# A minibinder for the helical face of KhpA

A lysine stood out at the edge of the binding site on KhpA, a bacterial RNA-binding protein, offering a positive charge beside a largely nonpolar helical face. A script made swaps in a 90-residue minibinder against this site, each step starting from the best design so far, called the reference. All structures and binding effects described here were predicted, and none were measured.

Target sequence: MKQLVETIVKALVDSPEEVVVTEIAGEQSVTYEIKVGQKDTGKVIGKMGHTAQAIRTIIRAASAKTGKSATVQIDSMNDEQAETGLEEEQ

Starting binder sequence: SLYARLDREVDEVAIAMRVLVPKYYRRARRHLRALRRAVRAGDRALILRRIEDVKRQLERLIREAEREGDPAARLLKGFHGYIDKIGQQV

Predicted structure:
């Protein structure tokens, strides 16, 4: 599954060499962490989030056959800009 | 087992194509189903033949997508390479 996710994401972005997919496997769950170049985050998320939802749909459908729950996290390689807003939430 | 893994990998490609490139999926699903049947039968020679059939169909779809300027061509090339890797494991 990890290699397939890499294949999909690399086909969507302008800088495929910056794509990193990490599989974090537990006994009952798996998380796919997708990191892309800063300018490519929008291409993976897509308009109104439709592309990210498609990726989640694919992973959920495939994982259901193994009995594991699956989650997807999409980040840019440069996450520093995203961190400034998280500590202000109430 | 090897064949259970190959069956899952082919199914994953089928799911991904159905979600991401449904019009091309409809033209390849018969070939993908035939490949899954060969994998489930455990017939190595038949598996290799069906892999070549899927690759040949994907090559036709890639040429069509490129002629039309359809960005799906990059996804189809990715799926082609993924199927090729499956064949190298047989």
């Amino acid at each position: 599954m990890k290699q397939l996710v890499e294949t999909i994401v690399k086909a969507l972005v302008d800088s495929p060499e910056e794509v990193v997919v990490t599989e974090i496997a537990g006994e009952q769950s798996v998380t796919y962490e997708i990191k892309v170049g800063q300018k490519d985050t929008g291409k993976v998320i897509g308009k109104m989030g439709h592309t990210a939802q498609a990726i989640r749909t694919i992973i959920r459908a495939a994982s259901a056959k193994t009995g594991k729950s699956a989650t997807v996290q999409i980040d840019s390689m440069n996450d520093e800009q995203a961190e400034t807003g998280l500590e202000e939430e109430q | 087992s090897l064949y259970a893994r190959l069956d899952r990998e082919v199914d994953e490609v089928a799911i991904a194509m159905r979600v991401l490139v449904p019009k091309y999926y409809r033209r390849a699903r018969r070939h993908l189903r035939a490949l899954r049947r060969a994998v489930r039968a455990g017939d190595r020679a038949l598996i290799l033949r069906r892999i070549e059939d899927v690759k040949r169909q994907l090559e036709r779809l890639i040429r069509e997508a490129e002629r039309e300027g359809d960005p799906a061509a990059r996804l189809l090339k990715g799926f082609h390479g993924y199927i090729d890797k499956i064949g190298q494991q047989v």

In the starting model, binder helix 1 laid I15, A16, V19 and L20 around target I58, while binder D11 formed a salt bridge with that lysine, K65. On binder helix 4, L75, F79 and Y82 covered a strip made of target Q3, L4, I8 and A11, and binder R74 reached the target backbone.

## The backbone contact and its nonpolar neighbours

In step 1, with L20V and R74E applied, binding was predicted to weaken sharply. Binder L20 had rested on target I8 and I58, while R74 had touched target A11 and hydrogen-bonded to the backbone of K10 and V13. The variant could not be placed reliably. Valine has less reach than leucine, and glutamate cannot donate hydrogen bonds to backbone carbonyls, so either swap could have been responsible.

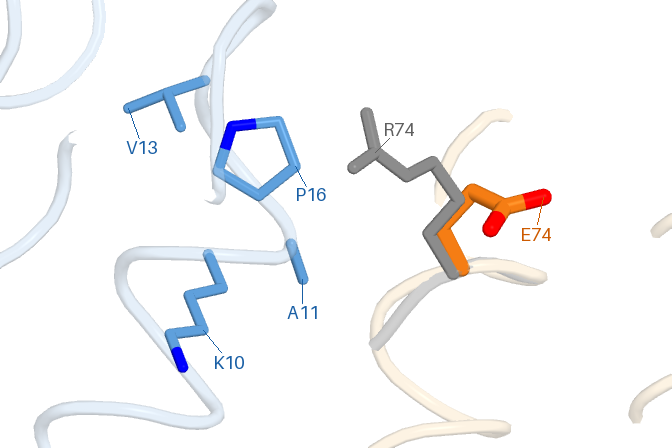
Binder R74E, overlaid on the earlier pose near target K10, A11, V13 and P16, with the old side chain gray, the new one orange and target residues blue. Here and below, any dashes link polar atoms that lie close in one sampled model; the description keeps to bonds found in a majority of the models.

With R74M and L75W in place in step 2, modelled binding was far weaker than for the reference, and no dependable binding arrangement emerged. Methionine lacks the group through which binder R74 had bonded to the target backbone. Tryptophan may also have been too bulky where binder L75 had met target I8 and A11. Neither swap was kept.

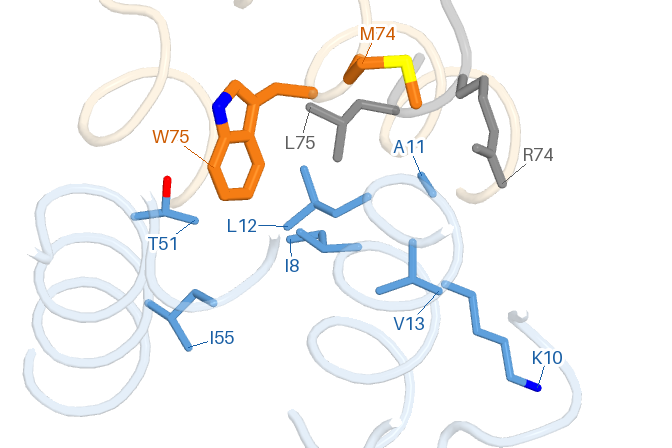
Binder L75W and R74M among target I8, K10, A11, L12, V13, T51 and I55.

## In and around the contact face

Scoring R18G in step 3 suggested essentially unchanged binding, and the reference stayed. Neither arginine nor glycine at this position on binder helix 1 held a lasting contact with the target. Glycine tends to loosen a helix, but no clear cost appeared here.

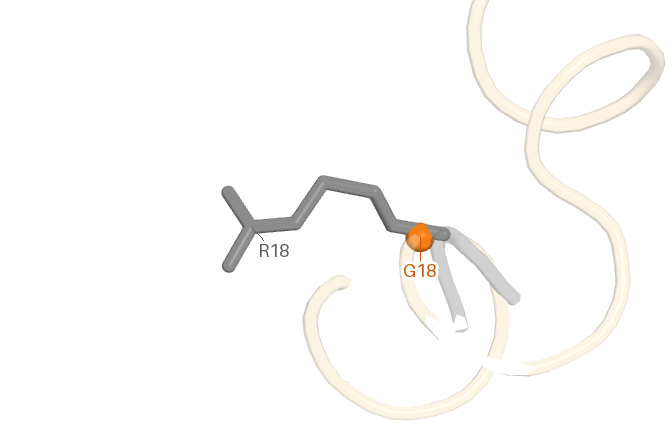
Binder R18G, with no target residue near enough to draw.

When V39F and G78A were applied in step 4, binding was expected to strengthen, and the variant became the reference. Position 39, on binder helix 2, had no steady target contact before or after. On helix 4, G78 had grazed target T7, and alanine brushed both T7 and A11. Alanine may have steadied the helix while adding a little nonpolar surface, or phenylalanine may have altered the binder's own packing. Their contributions were not separated.

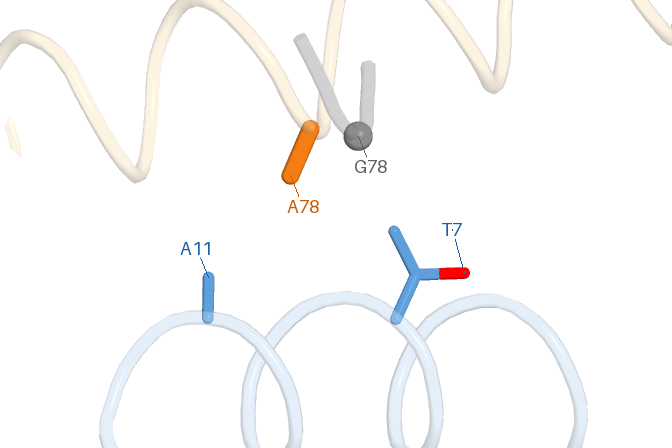
Binder G78A beside target T7 and A11.

Step 5 put R18G into the new reference, and predicted binding was about the same as without it. Binder position 18 again made no sustained contact with KhpA in either form, consistent with a side chain that contributed little to the interface. Arginine was retained.

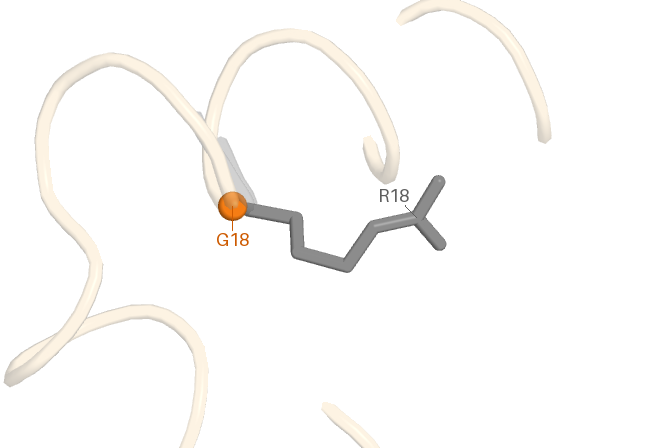
The binder's R18G swap, with no target residue within drawing range.

Scoring Y25L and R29A in step 6 suggested much poorer binding, so both were dropped. Neither original residue, on binder helix 2, had steadily touched the target, yet the variant had no trustworthy placement. The contacts did not explain this result, although a disturbance of the binder's fold was one possibility.

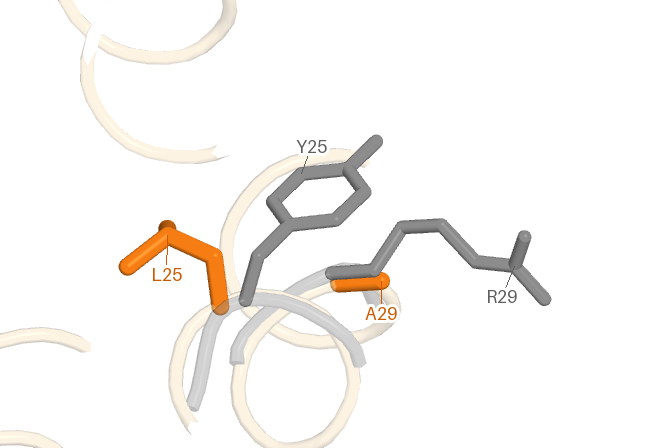
Binder Y25L and R29A, overlaid on the earlier pose, with no target residue close enough to show.

## Along helices 1 and 4

With V19F applied in step 7, binding was predicted to weaken. Binder V19 had sat against target A54 and I58, whereas phenylalanine kept I58 and traded A54 for T57. The ring may have been too large to settle against the small alanine, shifting instead toward the more polar threonine. Valine stayed.

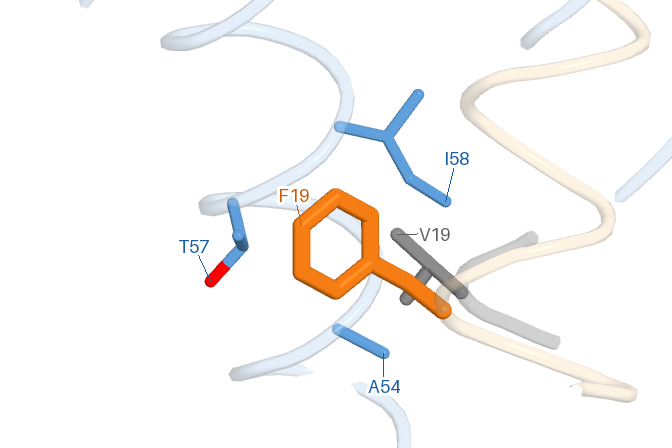
Binder V19F against target A54, T57 and I58.

With E12R and L75D in place in step 8, computed binding fell far below that of the reference. Binder E12 had leaned on target M1, and L75 in this reference lay against target L12. The variant's position was too uncertain to assign new contacts. Burying aspartate against a leucine would probably be costly, but the charge reversal at position 12 could also have mattered. Both were discarded.

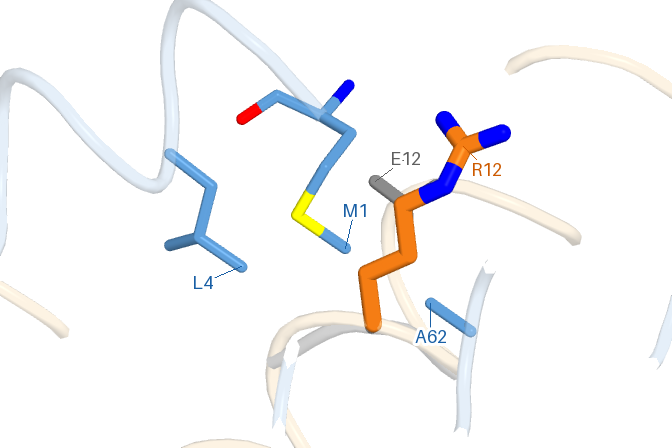
Binder E12R, overlaid on the earlier pose near target M1, L4 and A62.

Scoring L6R and K85R in step 9 suggested better binding, and both were carried forward. Binder position 6, on helix 1, had no regular target contact as either residue. On helix 4, K85 had also lacked one, but arginine reached target Q3. Its broad, flat end group can lie against a glutamine side chain, though this paired step could not show that the new contact caused the gain.

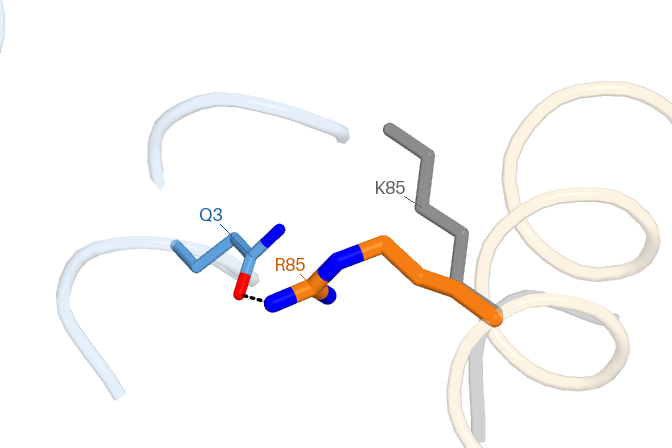
Binder K85R beside target Q3.

## Helix 4 and the target's first helix

When L20V and R74F were applied in step 10, binding was expected to weaken greatly, and the reference stood. Binder L20 had spanned target I8 and I58, and R74 had hydrogen-bonded to the target backbone at A11 and V13. No reliable complex was obtained. Phenylalanine offers bulk without a side-chain donor, while the shorter valine may have left a gap over the two isoleucines.

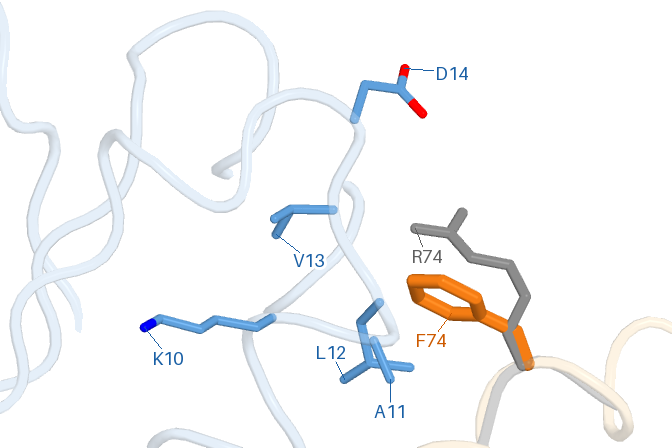
Binder R74F, overlaid on the earlier pose near target K10, A11, L12, V13 and D14.

With R74L and Y82K in place in step 11, predicted binding was far weaker than for the reference, and the binder's placement was unresolved. Leucine could not supply the hydrogen bonds of binder R74. Binder Y82 had covered target Q3, L4 and T7, a mixed surface that plausibly suited a broad ring with a polar tip better than a flexible, charged lysine. The pair was rejected, with neither swap isolated as the cause.

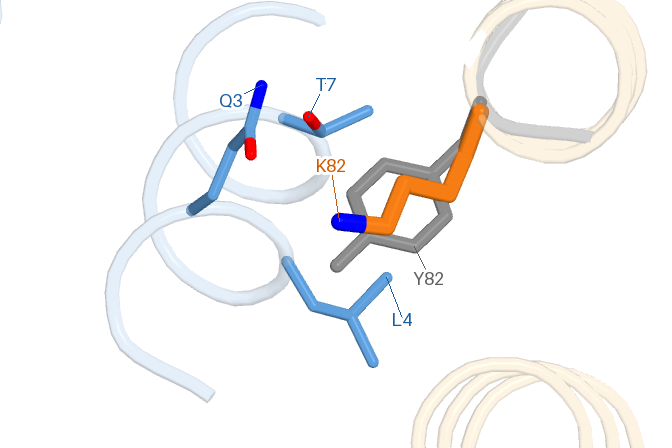
Binder Y82K, overlaid on the earlier pose near target Q3, L4 and T7.

Scoring A78S in step 12 suggested poorer binding, so alanine remained. Both binder residues made only glancing contact with target T7 and A11, leaving the loss unexplained by contacts alone. Serine favours helices less than alanine does, and its hydroxyl may have been poorly accommodated in a partly covered spot.

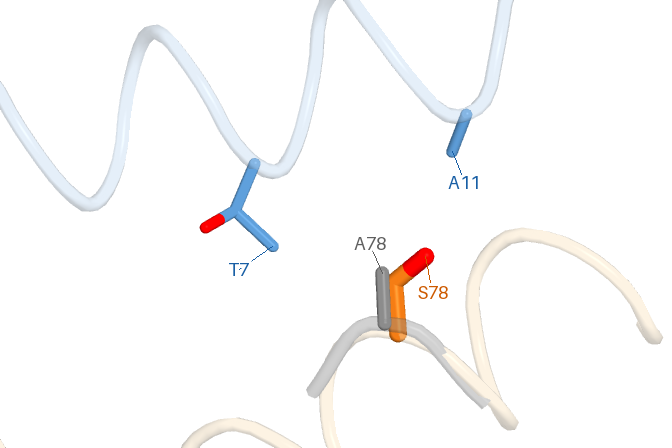
Binder A78S next to target T7 and A11.

When L75M was applied in step 13, binding was predicted to strengthen, and this design became the reference. In the preceding model, binder L75 had only skimmed target I8, A11 and L12, but methionine settled against all three. Neighbouring binder R74 also gained a hydrogen bond to the backbone of target K10 and a contact with A11. The longer, unbranched side chain probably fitted this nonpolar patch better and helped seat the arginine.

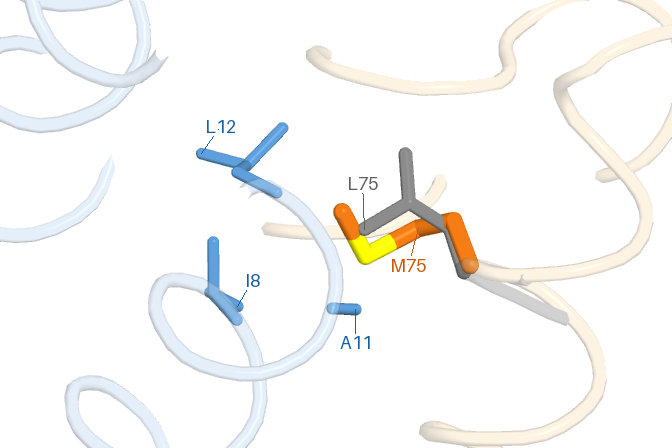
Binder L75M against target I8, A11 and L12.

## Helix 1 and the surface beside K65

With E12L and V19L in place in step 14, modelled binding was weaker than for the reference, and neither was kept. Binder position 12 moved from target M1 to A61 and A62, position 19 added target T57 to A54 and I58, and binder R8 came against target K65. However, binder I15 lost target I58 and A61, and binder L20 lost I58. The leucines may have shifted helix 1, gaining contacts at the expense of more useful ones.

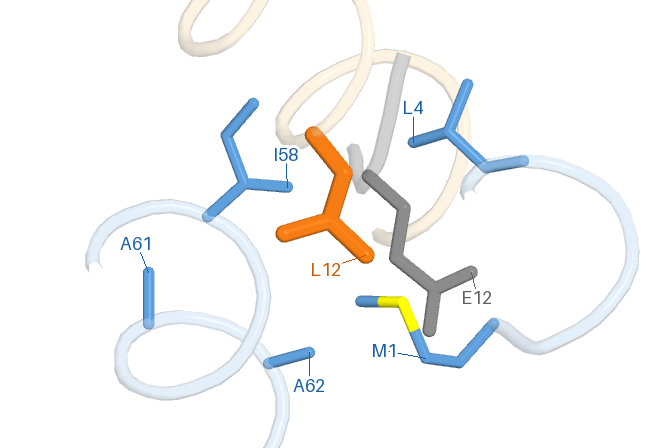
Binder E12L among target M1, L4, I58, A61 and A62.

Scoring D11W and E12V in step 15 suggested much poorer binding, leaving the reference unchanged. Binder D11 had formed a salt bridge with target K65, whereas tryptophan lay on A61 and A62. Valine at binder position 12 met target L4 and A62 in place of M1. The new nonpolar contacts apparently did not compensate for removing the two acids, though the salt bridge's own share was unknown.

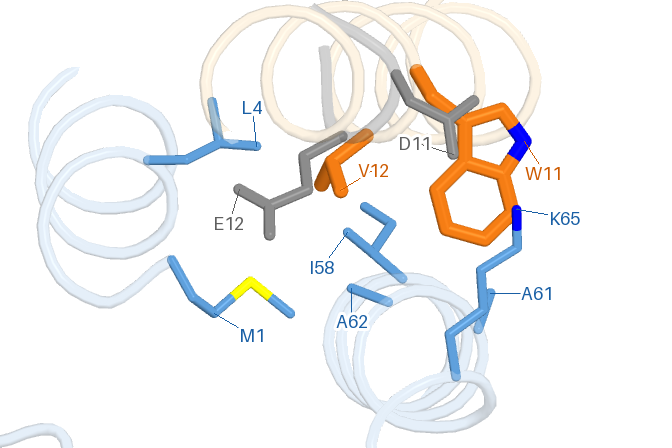
Binder D11W and E12V near target M1, L4, I58, A61, A62 and K65.

## The nonpolar centre and its rim

With M75I applied in step 16, binding was expected to weaken. Binder M75 had touched target I8, A11 and L12, but isoleucine retained only L12, and binder R74 lost its hydrogen bond to the backbone of target K10. Being nonpolar seemed insufficient here, since isoleucine, like leucine, is branched and has less reach. Methionine was kept.

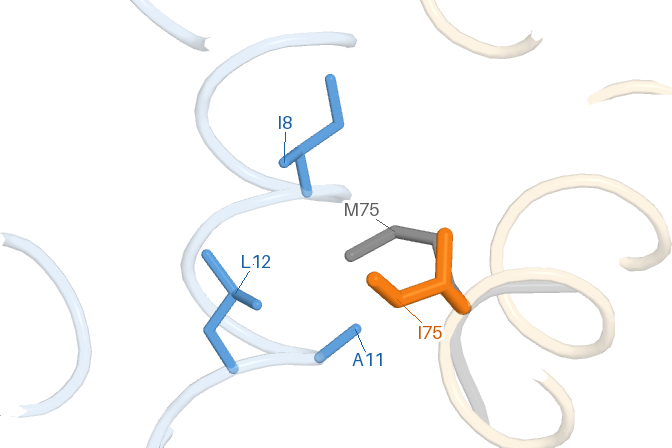
Binder M75I beside target I8, A11 and L12.

With A16Y in place in step 17, computed binding was far weaker than for the reference, and the swap was dropped. Binder A16 had sat directly against target I58, while the tyrosine variant could not be positioned with confidence. A large ring probably did not fit where a methyl group had let the helices approach closely.

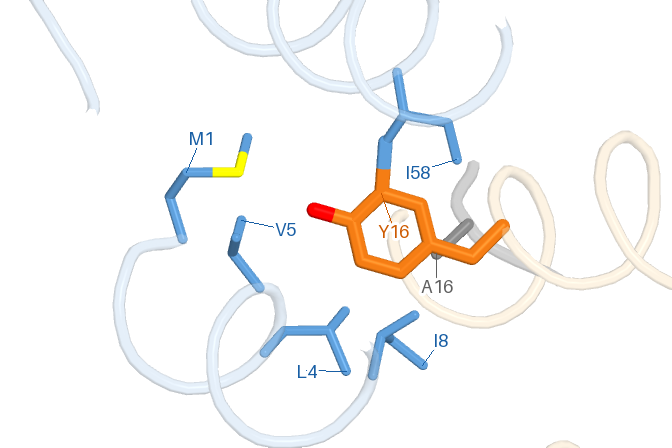
Binder A16Y among target M1, L4, V5, I8 and I58.

Scoring R85K in step 18 suggested about the same binding, and the reference kept arginine. Lysine gave up the contact with target Q3, while binder E12 gained a hydrogen bond to the backbone of target M1. Either these changes offset each other or the Q3 contact mattered little, in which case L6R may have supplied the gain in step 9.

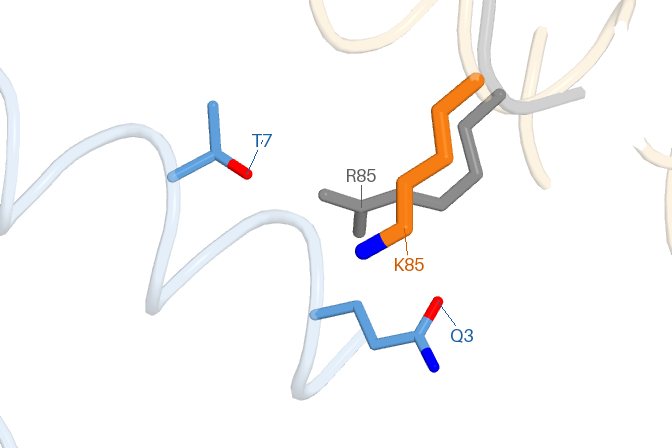
Binder R85K near target Q3 and T7.

When D11Y and M75D were applied in step 19, binding was predicted to weaken severely, and both were rejected. The model gave no dependable arrangement. Tyrosine removed the charge that had paired binder D11 with target K65, and aspartate introduced one where binder M75 had met target I8, A11 and L12. Either mismatch could have accounted for the loss.

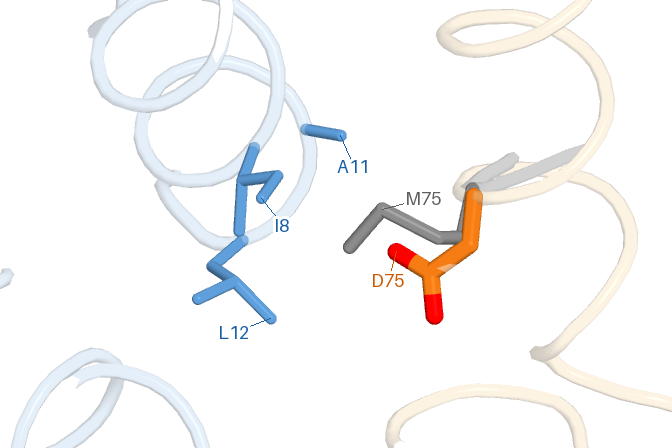
Binder M75D, overlaid on the earlier pose near target I8, A11 and L12.

## The whole interface

The best design overall was the reference from step 13, carrying L6R, V39F, L75M, G78A and K85R. Its predicted binding was far better than that of the starting design, and its interface was modelled with confidence.

Final binder sequence: SLYARRDREVDEVAIAMRVLVPKYYRRARRHLRALRRAFRAGDRALILRRIEDVKRQLERLIREAEREGDPAARMLKAFHGYIDRIGQQV

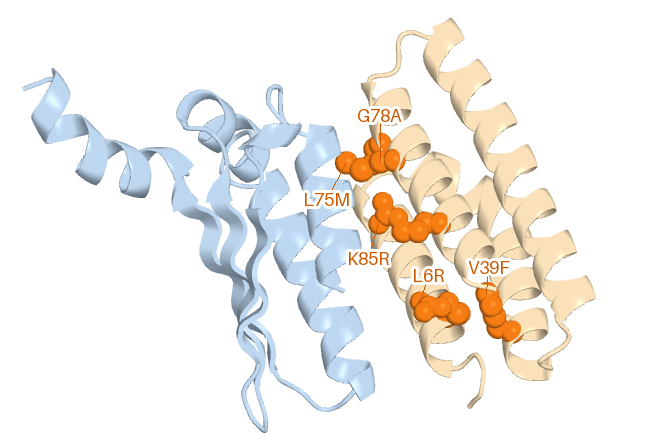
The final complex, with the target pale blue, the binder pale orange and side chains that differ from the start shown as orange spheres.

On binder helix 1, the predictions favoured compact nonpolar side chains around target I58, supplied by I15, A16, V19 and L20. Aromatic replacements at 16 and 19 each lowered predicted binding. At the rim, the favoured design kept D11 opposite target K65 and E12 by target M1, although those acids, like L20, were changed only in paired swaps.

On binder helix 4, the clearest preferences were flexible, nonpolar methionine at 75, facing target I8, A11 and L12, and alanine over serine at 78. The rings of binder F79, which was never varied, and Y82 covered the area around target L4, while binder R74 donated hydrogen bonds to the target backbone at K10, A11 and V13. Every variant lacking R74 was predicted to bind far more weakly, though each carried a second swap.

Overall, the predictions favoured keeping those polar contacts around a closely fitted nonpolar centre. They argued against extra bulk near target I58, against charge or branching at binder position 75, and against assuming that residues outside the contact face, such as binder Y25 and R29, could be changed freely.